Engineer: The target is tubulin-specific chaperone A from Heterotrichida, and the binder is a nanobody. Each chain is numbered sequentially.
Target sequence: MDIIYKMEADNKRQLKIKSGVVKRITREHDSYQKEIQKDKDRIEKLRDNNGGEHAIRKQEEVLQETIQMIPNTKKRLQDALEDLCNFMKENDTDQEMISSEEWAESNRIVEQAREVFF
Starting nanobody sequence: QVQLVESGGGLVQAGGSLRLSCAASGFTISSANSWWYRQAPGKEREWVAAILPVLGMTWYADSVKGRFTISRDNAKNTVYLQMNSLKPEDTAVYYCNVKDFSDPNAVYEYWGQGTQVTVSA

Backbone model:
């Protein structure tokens, strides 16, 4: 096996893996945000319909559990984004890498992920 | 205790330049995300520029692209905003904001007191 081929294939595979991690965590964050909104809507409906205090309190506990996932998800995203971007910087003079579809996709993923931090 | 202190604001004629500084104490700015925001009288606060710790990745609002540059000096624990080709519409209080996402249990956010920038015609 040609060591050069193995190194090039490894770099593209690493890029795809690292960008995939960033993409997945970005989707997790979006899912938690949507779940938080759904939980808030349920609590509002319970209050509007004179739901019992026990039902409201139980639903508030569910909401709080989901909210507590947000800092963890943001830390994981920050770490994954740093790993991806450091790897991209290490390879930003490799013309085969920077002209690849994997590179273009990684940039799109980075742009989407940055919105989590605003 | 944690502090962000902005400086470098002032009065400048249109076309001029200013450099804003945001000095951090009580935490290390190199591992945190930094923003500049501005707020003109009667308007909502808007973001201007951002710098992430990863390799100095930067983003700018469309209204300031090509005129403003955000940078970081880790040795001085300071974030900068270089503002060139200033226009009267850049008149605002400029705020430094830092968000630290390194703790899996909490997000920490810090704001400076703001520094006034006034651009005269």
């Amino acid at each position: 096996m040609d060591i050069i081929y193995k190194m090039e294939a490894d770099n593209k595979r690493q890029l795809k893996i690292k960008s995939g991690v960033v993409k997945r965590i970005t989707r997790e964050h979006d899912s938690y945000q949507k779940e938080i909104q759904k939980d808030k809507d349920r609590i509002e409906k319970l209050r509007d319909n004179n739901g019992g205090e026990h039902a409201i309190r139980k639903q508030e506990e569910v909401l709080q559990e989901t909210i507590q996932m947000i800092p963890n998800t943001k830390k994981r995203l920050q770490d994954a984004l740093e790993d991806l971007c450091n790897f991209m910087k290490e390879n930003d003079t490799d013309q085969e890498m920077i002209s690849s579809e994997e590179w273009a996709e990684s940039n799109r993923i980075v742009e989407q992920a940055r919105e989590v931090f605003f | 205790q944690v502090q962000l202190v902005e400086s470098g604001g002032g009065l400048v004629q249109a076309g001029g330049s200013l450099r804003l500084s945001c000095a951090a104490s009580g935490f290390t700015i190199s591992s945190a995300n930094s923003w500049w925001y501005r707020q003109a009288p009667g308007k909502e606060r808007e973001w201007v520029a951002a710098i992430l710790p990863v390799l100095g990745m930067t983003w700018y609002a469309d209204s300031v692209k090509g005129r403003f540059t955000i940078s970081r000096d880790n040795a001085k624990n300071t974030v900068y905003l270089q503002m060139n080709s200033l226009k009267p519409e850049d008149t605002a209080v400029y705020y430094c904001n830092v968000k630290d996402f390194s703790d899996p249990n909490a997000v920490y956010e810090y704001w400076g007191q703001g520094t006034q920038v006034t651009v005269s015609a």

Analyst: Everything discussed here, structures and outcomes alike, is a computed prediction; no assay has measured any of it.

Engineer: Round 1 is Phe101Glu, in the binder's CDR3. Is it expected to increase the affinity of the binder for the target?

Analyst: No; a decrease is expected. In the starting design, the binder's Phe101 sits against Lys74 and Phe117 of the target. Glutamate is charged and has no aromatic ring, so it probably makes a poor partner for Phe117. The model can't place the variant reliably, so its new contacts are unknown. The starting design remains the best so far.

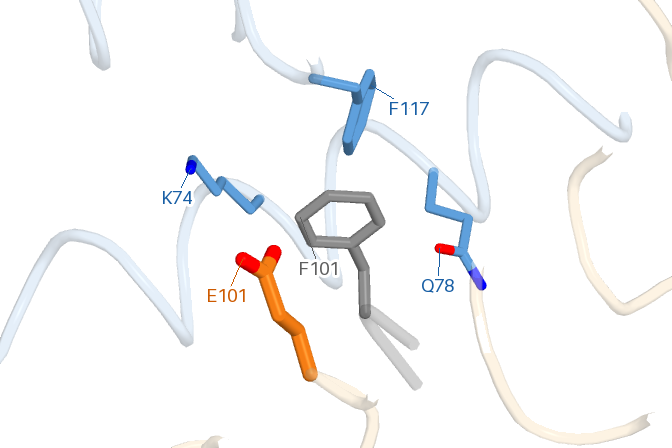
Close-up of Phe101Glu, with the old side chain in gray, the new one in orange and target residues Lys74, Gln78 and Phe117 in blue. These views use one predicted model apiece and draw its polar contacts as dashes; the text counts only contacts that most of the models share.

Engineer: Round 2 combines three mutations in the binder: Asn33Asp in CDR1, Leu52Ile in CDR2 and Phe101Trp in CDR3. Do they improve binding to the target?

Analyst: No, the prediction is that they make it much worse. Asn33 hydrogen-bonds to the target's Gln78, Phe101 covers Lys74 and Phe117, and Leu52 has no lasting contact. The variant's pose is too uncertain to show what replaces these. With three changes at once, the blame can't be divided. The starting design stays.

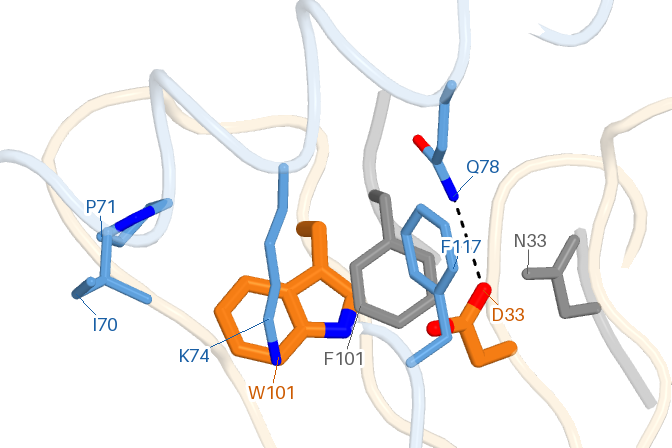
Close-up of Phe101Trp and Asn33Asp, with target residues Ile70, Pro71, Lys74, Gln78 and Phe117.

Engineer: Round 3 brings Ala50Asp and Trp59Tyr in CDR2, with Pro104Asp in CDR3. Is this variant worse at binding than the best design so far?

Analyst: Yes, it is predicted to be worse. Ala50 rests on the target's Phe118 and Trp59 on its Arg114. Pro104 touches Asn72 and Lys75, and its backbone hydrogen-bonds to the backbone of Asn72. One plausible problem is the charge Ala50Asp brings beside greasy Phe118, but nothing here isolates it, and the new arrangement isn't modelled with confidence. Nothing is carried forward.

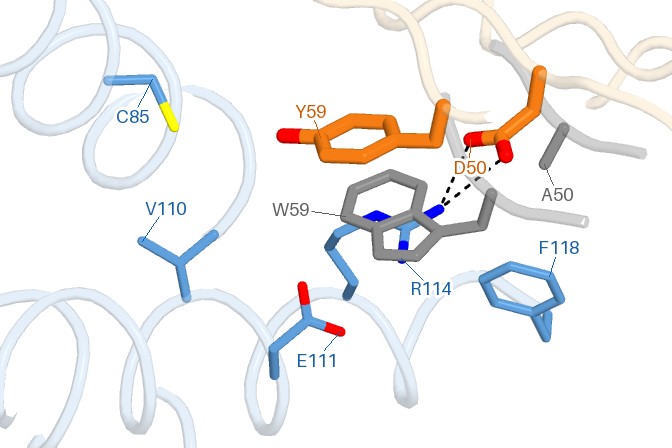
Close-up of Trp59Tyr and Ala50Asp, with target residues Cys85, Val110, Glu111, Arg114 and Phe118.

Engineer: Round 4 is a single mutation in CDR3, Ser102Tyr. Does it reduce how well the binder holds onto the target?

Analyst: Yes, the predicted hold is reduced. Ser102 only grazes the target's Lys75, so little contact is there to lose. Tyrosine is far bulkier, and the likeliest trouble is finding room for it. That remains a guess, since the variant has no dependable pose. The starting design is still the one to beat.

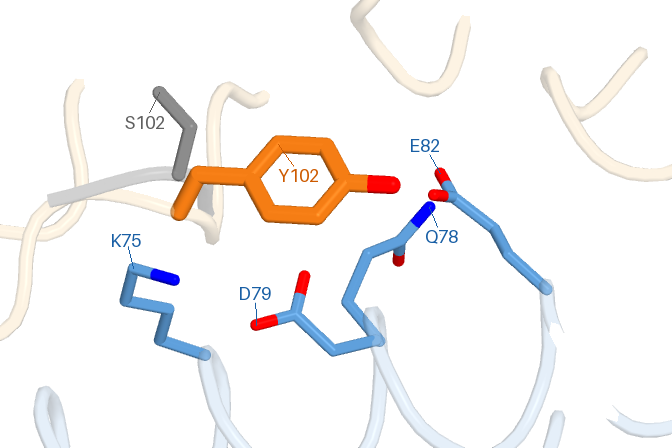
Close-up of Ser102Tyr laid onto the earlier design's pose, with target residues Lys75, Gln78, Asp79 and Glu82.

Engineer: Round 5 returns to CDR1 with Asn33Lys. Would it leave the binder binding the target any differently from the best design so far?

Analyst: Yes, far more weakly, according to the prediction. Asn33 is the residue that hydrogen-bonds to the target's Gln78. Lysine is longer and positively charged, so it probably can't stand in for the compact, neutral asparagine. Where it would go instead is unclear from the model. The mutation is dropped.

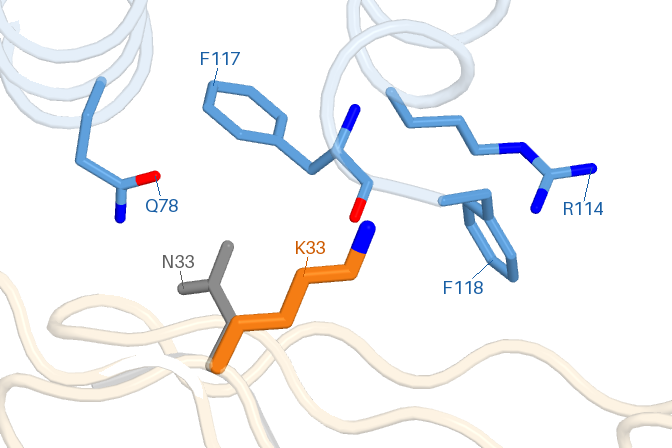
Close-up of Asn33Lys laid onto the earlier design's pose, with target residues Gln78, Arg114, Phe117 and Phe118.

Engineer: Round 6 is Leu55Ile, in CDR2. What is the predicted consequence for target engagement?

Analyst: Probably stronger engagement. Leu55 touches Cys85 and Lys89 on the target, while Ile55 keeps only the Lys89 contact. The two side chains are equally greasy and the same size, differing in where they branch, and the contact list doesn't explain the gain. Leu55Ile is carried forward, making this the best design so far.

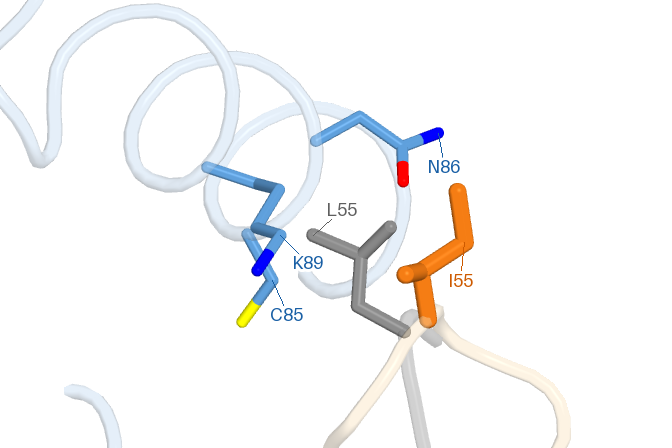
Close-up of Leu55Ile, with target residues Cys85, Asn86 and Lys89.

Engineer: Round 7 adds three mutations to the Ile55 design: Asn33His in CDR1, and Ser102Ile and Val107Ile in CDR3. Are they expected to increase the binder's affinity for the target?

Analyst: No; a large decrease is expected. Before the change, Asn33 hydrogen-bonds to the target's Gln78, Ser102 lightly meets Lys75, and Val107 lies against Pro71. Histidine differs from asparagine in size and shape, which may cost the Gln78 bond, but the three effects can't be separated and the pose is uncertain. The Ile55 design stands.

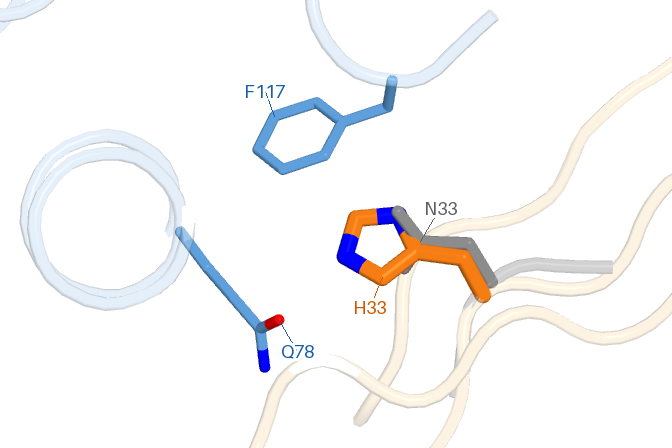
Close-up of Asn33His, with target residues Gln78 and Phe117.

Engineer: Round 8 is Leu52Phe, in CDR2. Does it improve binding to the target?

Analyst: Yes, and the predicted improvement is large. Leu52 has no steady contact with the target, whereas Phe52 reaches Arg114 and Phe117. Nearby, the binder's Trp59 gains a hydrogen bond to the target's Glu111. The likely reason is that the larger aromatic side chain covers greasy surface that leucine leaves unused. Leu52Phe joins Leu55Ile in the best design so far.

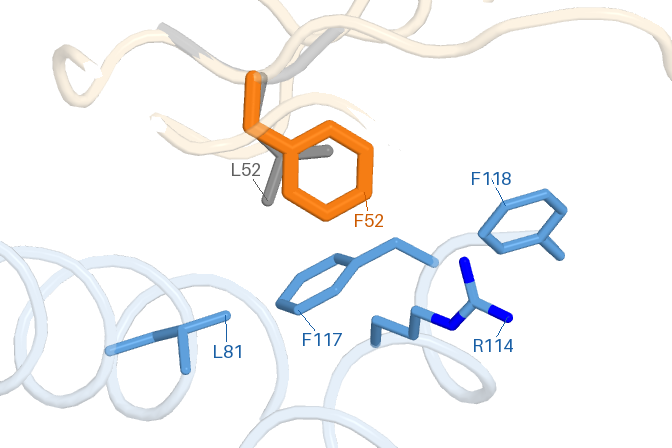
Close-up of Leu52Phe, with target residues Leu81, Arg114, Phe117 and Phe118.

Engineer: Round 9 is Trp59Glu, also in CDR2. Is this variant worse at binding than the best design so far?

Analyst: No, the two are predicted to be comparable. Trp59 lies on the target's Arg114 and hydrogen-bonds to Glu111. Glu59 instead forms a salt bridge with Arg114, but its negative charge sits close to Glu115. The attraction and repulsion may roughly offset the lost tryptophan contacts. Neighbours also shift: Phe52 moves from Phe117 to Phe118, and Met57 loses Leu81 and Cys85. With no clear gain, Trp59 stays.

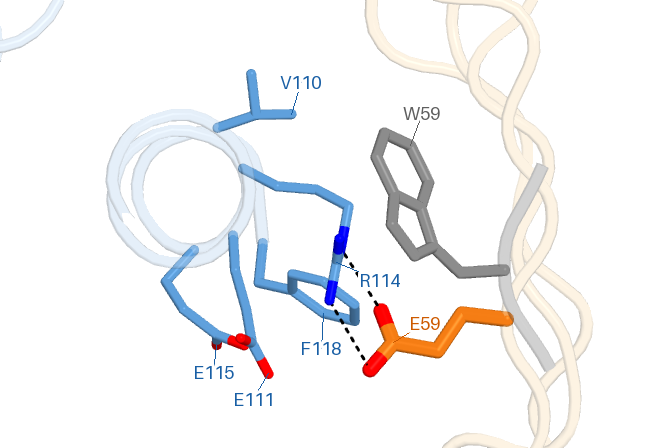
Close-up of Trp59Glu, with target residues Val110, Glu111, Arg114, Glu115 and Phe118.

Engineer: Round 10 is Asp103Gly, in CDR3. Does it reduce how well the binder holds onto the target?

Analyst: Yes, the hold is predicted to be greatly reduced. Asp103 makes only slight contact with the target's Pro71 and Lys75. Glycine removes a negative charge near that lysine, which may matter, yet so light a contact doesn't account for so large a loss. The variant's own pose is unreliable. Asp103 is kept.

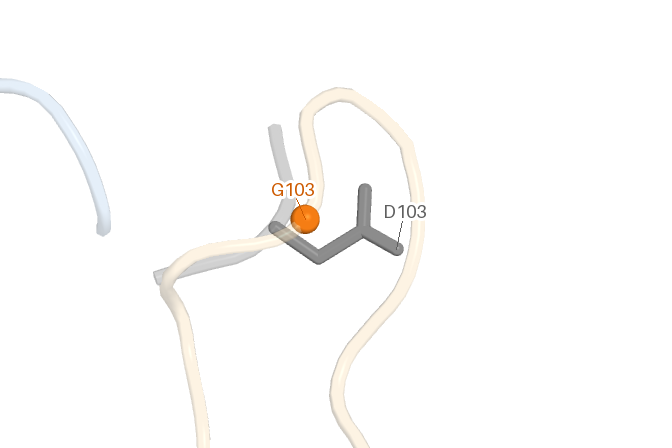
Close-up of Asp103Gly; no target residue is close enough to be drawn.

Engineer: Round 11 tests Asn33Asp by itself. Would it leave the binder binding the target any differently from the best design so far?

Analyst: Yes, far more weakly, by prediction. Asn33 again supplies the hydrogen bond to the target's Gln78. Aspartate is nearly the same size but negatively charged, so the charge is the likely culprit. The model doesn't settle what Asp33 contacts. The best design so far is unchanged.

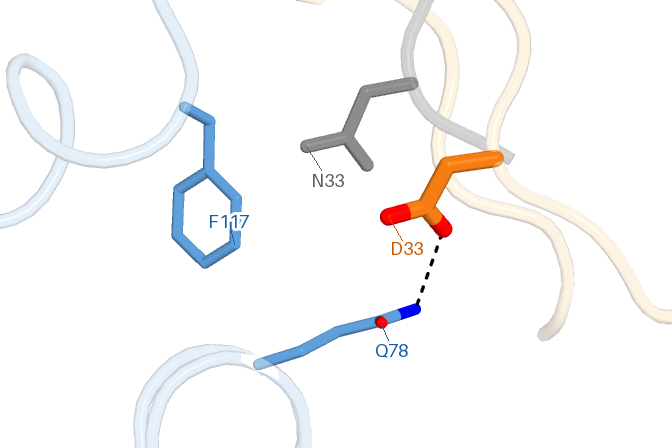
Close-up of Asn33Asp, with target residues Gln78 and Phe117.

Engineer: Round 12 is Phe52Tyr, in CDR2. What is the predicted consequence for target engagement?

Analyst: Probably much weaker engagement. Phe52 lies against the target's Arg114 and Phe117. Tyrosine keeps the ring but adds a polar hydroxyl, which may be poorly accommodated at this largely greasy spot. There is no trustworthy pose to confirm that. Phe52 stays.

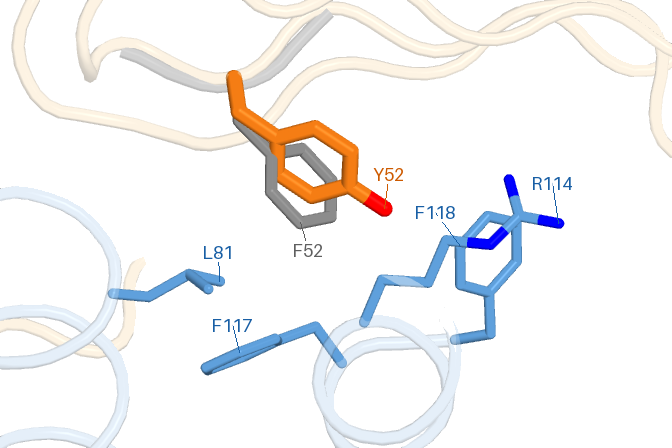
Close-up of Phe52Tyr laid onto the earlier design's pose, with target residues Leu81, Arg114, Phe117 and Phe118.

Engineer: Round 13 is Pro104Ser, in CDR3. Is it expected to increase the affinity of the binder for the target?

Analyst: No; no change is expected. Pro104 touches the target's Asn72 and Lys75, and its backbone bonds to the backbone of Asn72. Ser104 gives up Lys75 but keeps the rest. The backbone bond doesn't need a particular side chain, which probably explains the tolerance. Proline is retained.

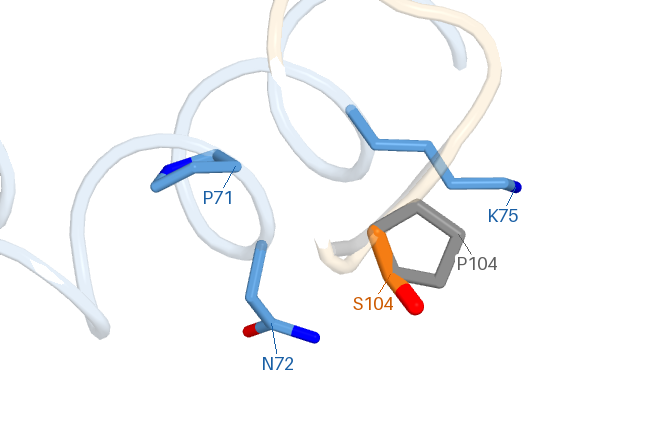
Close-up of Pro104Ser, with target residues Pro71, Asn72 and Lys75.

Engineer: Round 14 is Phe101Tyr, in CDR3. Does it improve binding to the target?

Analyst: No, it is predicted to make binding much worse. Both Phe101 and Tyr101 touch the target's Lys74 and Phe117, so those contacts don't explain the drop. The binder's Lys99 side chain does lose its hydrogen bond to the backbone of Phe117, while Ala50 picks up Phe118. The added polar hydroxyl may be unwelcome beside Phe117. The mutation is not kept.

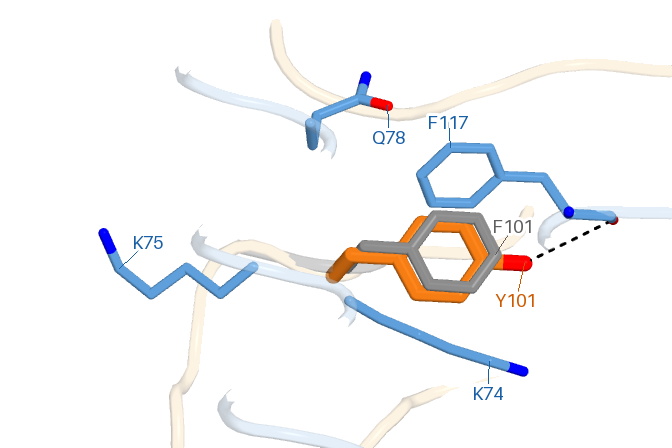
Close-up of Phe101Tyr, with target residues Lys74, Lys75, Gln78 and Phe117.

Engineer: Round 15 tests Phe101Trp alone. Is this variant worse at binding than the best design so far?

Analyst: Yes, the prediction is far worse. Phe101 has the same partners on the target, Lys74 and Phe117. Tryptophan is aromatic too, but larger, and may simply not fit. Its placement is too doubtful to check. Phe101 remains.

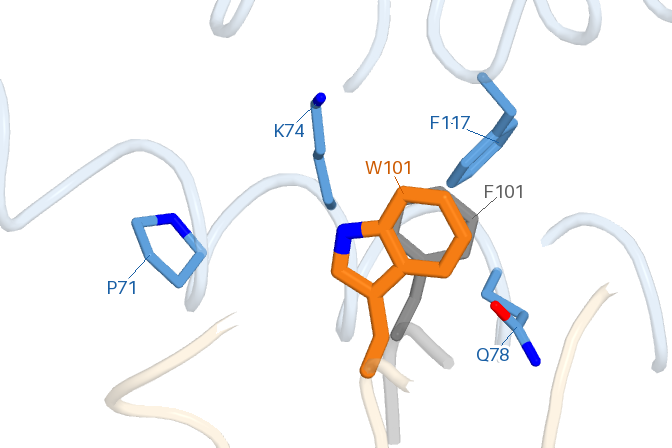
Close-up of Phe101Trp, with target residues Pro71, Lys74, Gln78 and Phe117.

Engineer: Round 16 combines Ala50Pro in CDR2 with Phe101Ala and Pro104Phe in CDR3. Does this reduce how well the binder holds onto the target?

Analyst: Yes, the predicted hold is greatly reduced. Ala50 just meets the target's Phe118, Phe101 covers Lys74 and Phe117, and Pro104 contacts Asn72 and Lys75 as well as making its backbone bond. Alanine is too small to replace phenylalanine's contact surface, a likely contributor, though the trio can't be untangled and the pose is unclear. None of the three is adopted.

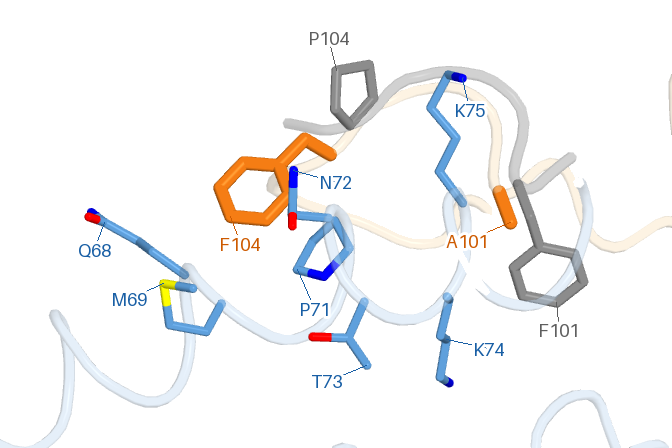
Close-up of Pro104Phe and Phe101Ala laid onto the earlier design's pose, with target residues Gln68 to Lys75 nearby.

Engineer: Round 17 combines Pro53Lys and Trp59Glu in CDR2 with Pro104Gly in CDR3. Would this leave the binder binding the target any differently from the best design so far?

Analyst: Yes, more strongly, according to the prediction. Pro53 hardly meets the target's Gln78 and Glu82; Lys53 rests on Gln78 and forms a salt bridge with Glu82. Glu59 bridges to Arg114, again near Glu115, and Gly104 keeps only the backbone bond to Asn72. The new opposite-charge pair at Lys53 may help, but no variant isolates it. All three mutations are carried forward, alongside Phe52 and Ile55.

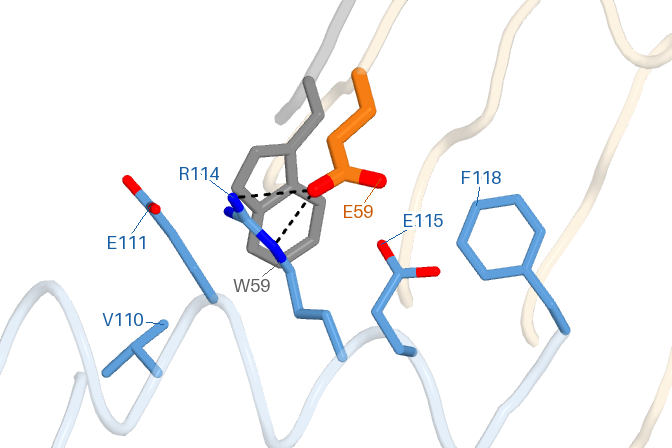
Close-up of Trp59Glu, with target residues Val110, Glu111, Arg114, Glu115 and Phe118.

Engineer: Round 18 combines Ile55Phe and Glu59Gln in CDR2 with Ala106Val in CDR3. What is the predicted consequence for target engagement?

Analyst: Probably no change in engagement. Ile55 touches the target's Cys85; Phe55 adds Asn86 and Lys89. Gln59 trades the salt bridge for hydrogen bonds to Arg114 and Glu115, and touches Phe118. Residue 106 brushes Pro71 either way. Ser102, however, loses its hydrogen bond to Gln78, so gains and losses may cancel. The round 17 design stays in front.

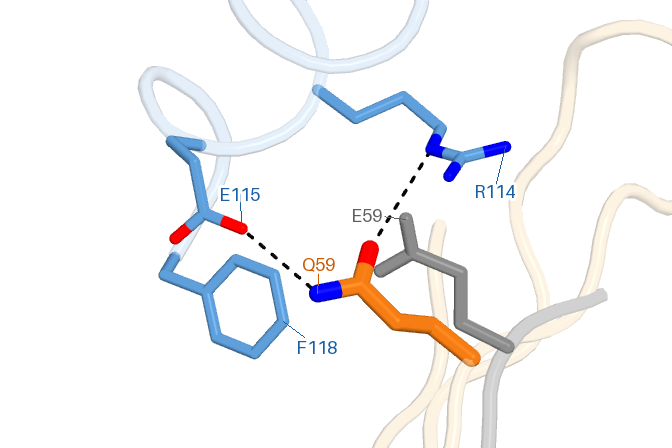
Close-up of Glu59Gln, with target residues Arg114, Glu115 and Phe118.

Engineer: Round 19 combines Met57Glu in CDR2 with Gly104Ile and Ala106Met in CDR3. Is it expected to increase the affinity of the binder for the target?

Analyst: No; a large decrease is expected. Met57 touches the target's Cys85, Val110 and Arg114, while Glu57 has only a salt bridge with Arg114. Ile104 keeps the backbone bond and adds contacts with Asn72 and Lys75; Met106 still just brushes Pro71. Elsewhere, Val54 loses Leu81, Ile55 loses Cys85 and Ser102 loses Gln78. Swapping greasy Met57 for a charge is a plausible cause, though not an isolated one. The variant is set aside.

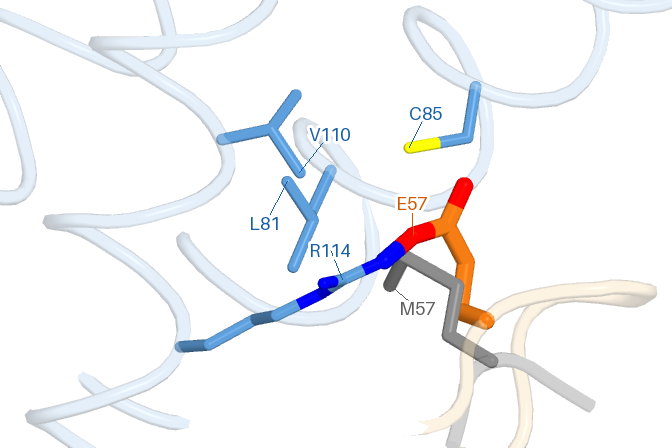
Close-up of Met57Glu, with target residues Leu81, Cys85, Val110 and Arg114.

Engineer: Which design is the overall best?

Analyst: The one from round 17, predicted to bind far better than the start. It carries Leu52Phe, Pro53Lys, Leu55Ile, Trp59Glu and Pro104Gly.
Final nanobody sequence: QVQLVESGGGLVQAGGSLRLSCAASGFTISSANSWWYRQAPGKEREWVAAIFKVIGMTEYADSVKGRFTISRDNAKNTVYLQMNSLKPEDTAVYYCNVKDFSDGNAVYEYWGQGTQVTVSA

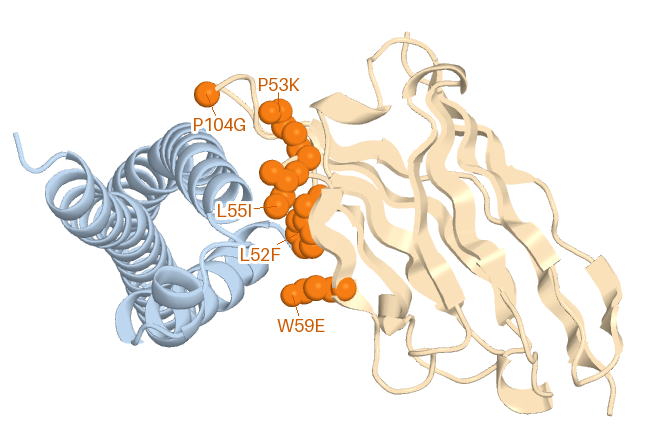
The whole final complex, with the target in pale blue, the binder in pale orange and the side chains that differ from the start as orange spheres.

Engineer: What does this target want from a binder?

Analyst: The predictions favor greasy side chains against the target's Phe117 and Phe118, and along Leu81 and Cys85, with charges placed only where they find a partner. Position 101 wants phenylalanine: glutamate, tyrosine and tryptophan each do worse alone. Position 52 also wants phenylalanine, since leucine and tyrosine both fall well short. Trp35, Trp47 and Val54 contact the greasy surface too, but were never varied.

Position 55 favors isoleucine over leucine, and Met57 is best left greasy, though the evidence against glutamate there comes from a combination. Lys53 suits Glu82, with the same caution. Position 59 is forgiving: tryptophan and glutamate come out level.

In CDR1, keep Asn33; aspartate and lysine each cost a great deal, even though the final model no longer lists its bond to Gln78. Ser102 makes a bond to Gln78 there, and tyrosine at 102 is best avoided. Keep Asp103 as well, for reasons the contacts leave unclear. At 104 the backbone bond to Asn72 seems to matter more than the side chain: serine is neutral and glycine sits in the best design, while aspartate, phenylalanine and isoleucine appear only in losing combinations.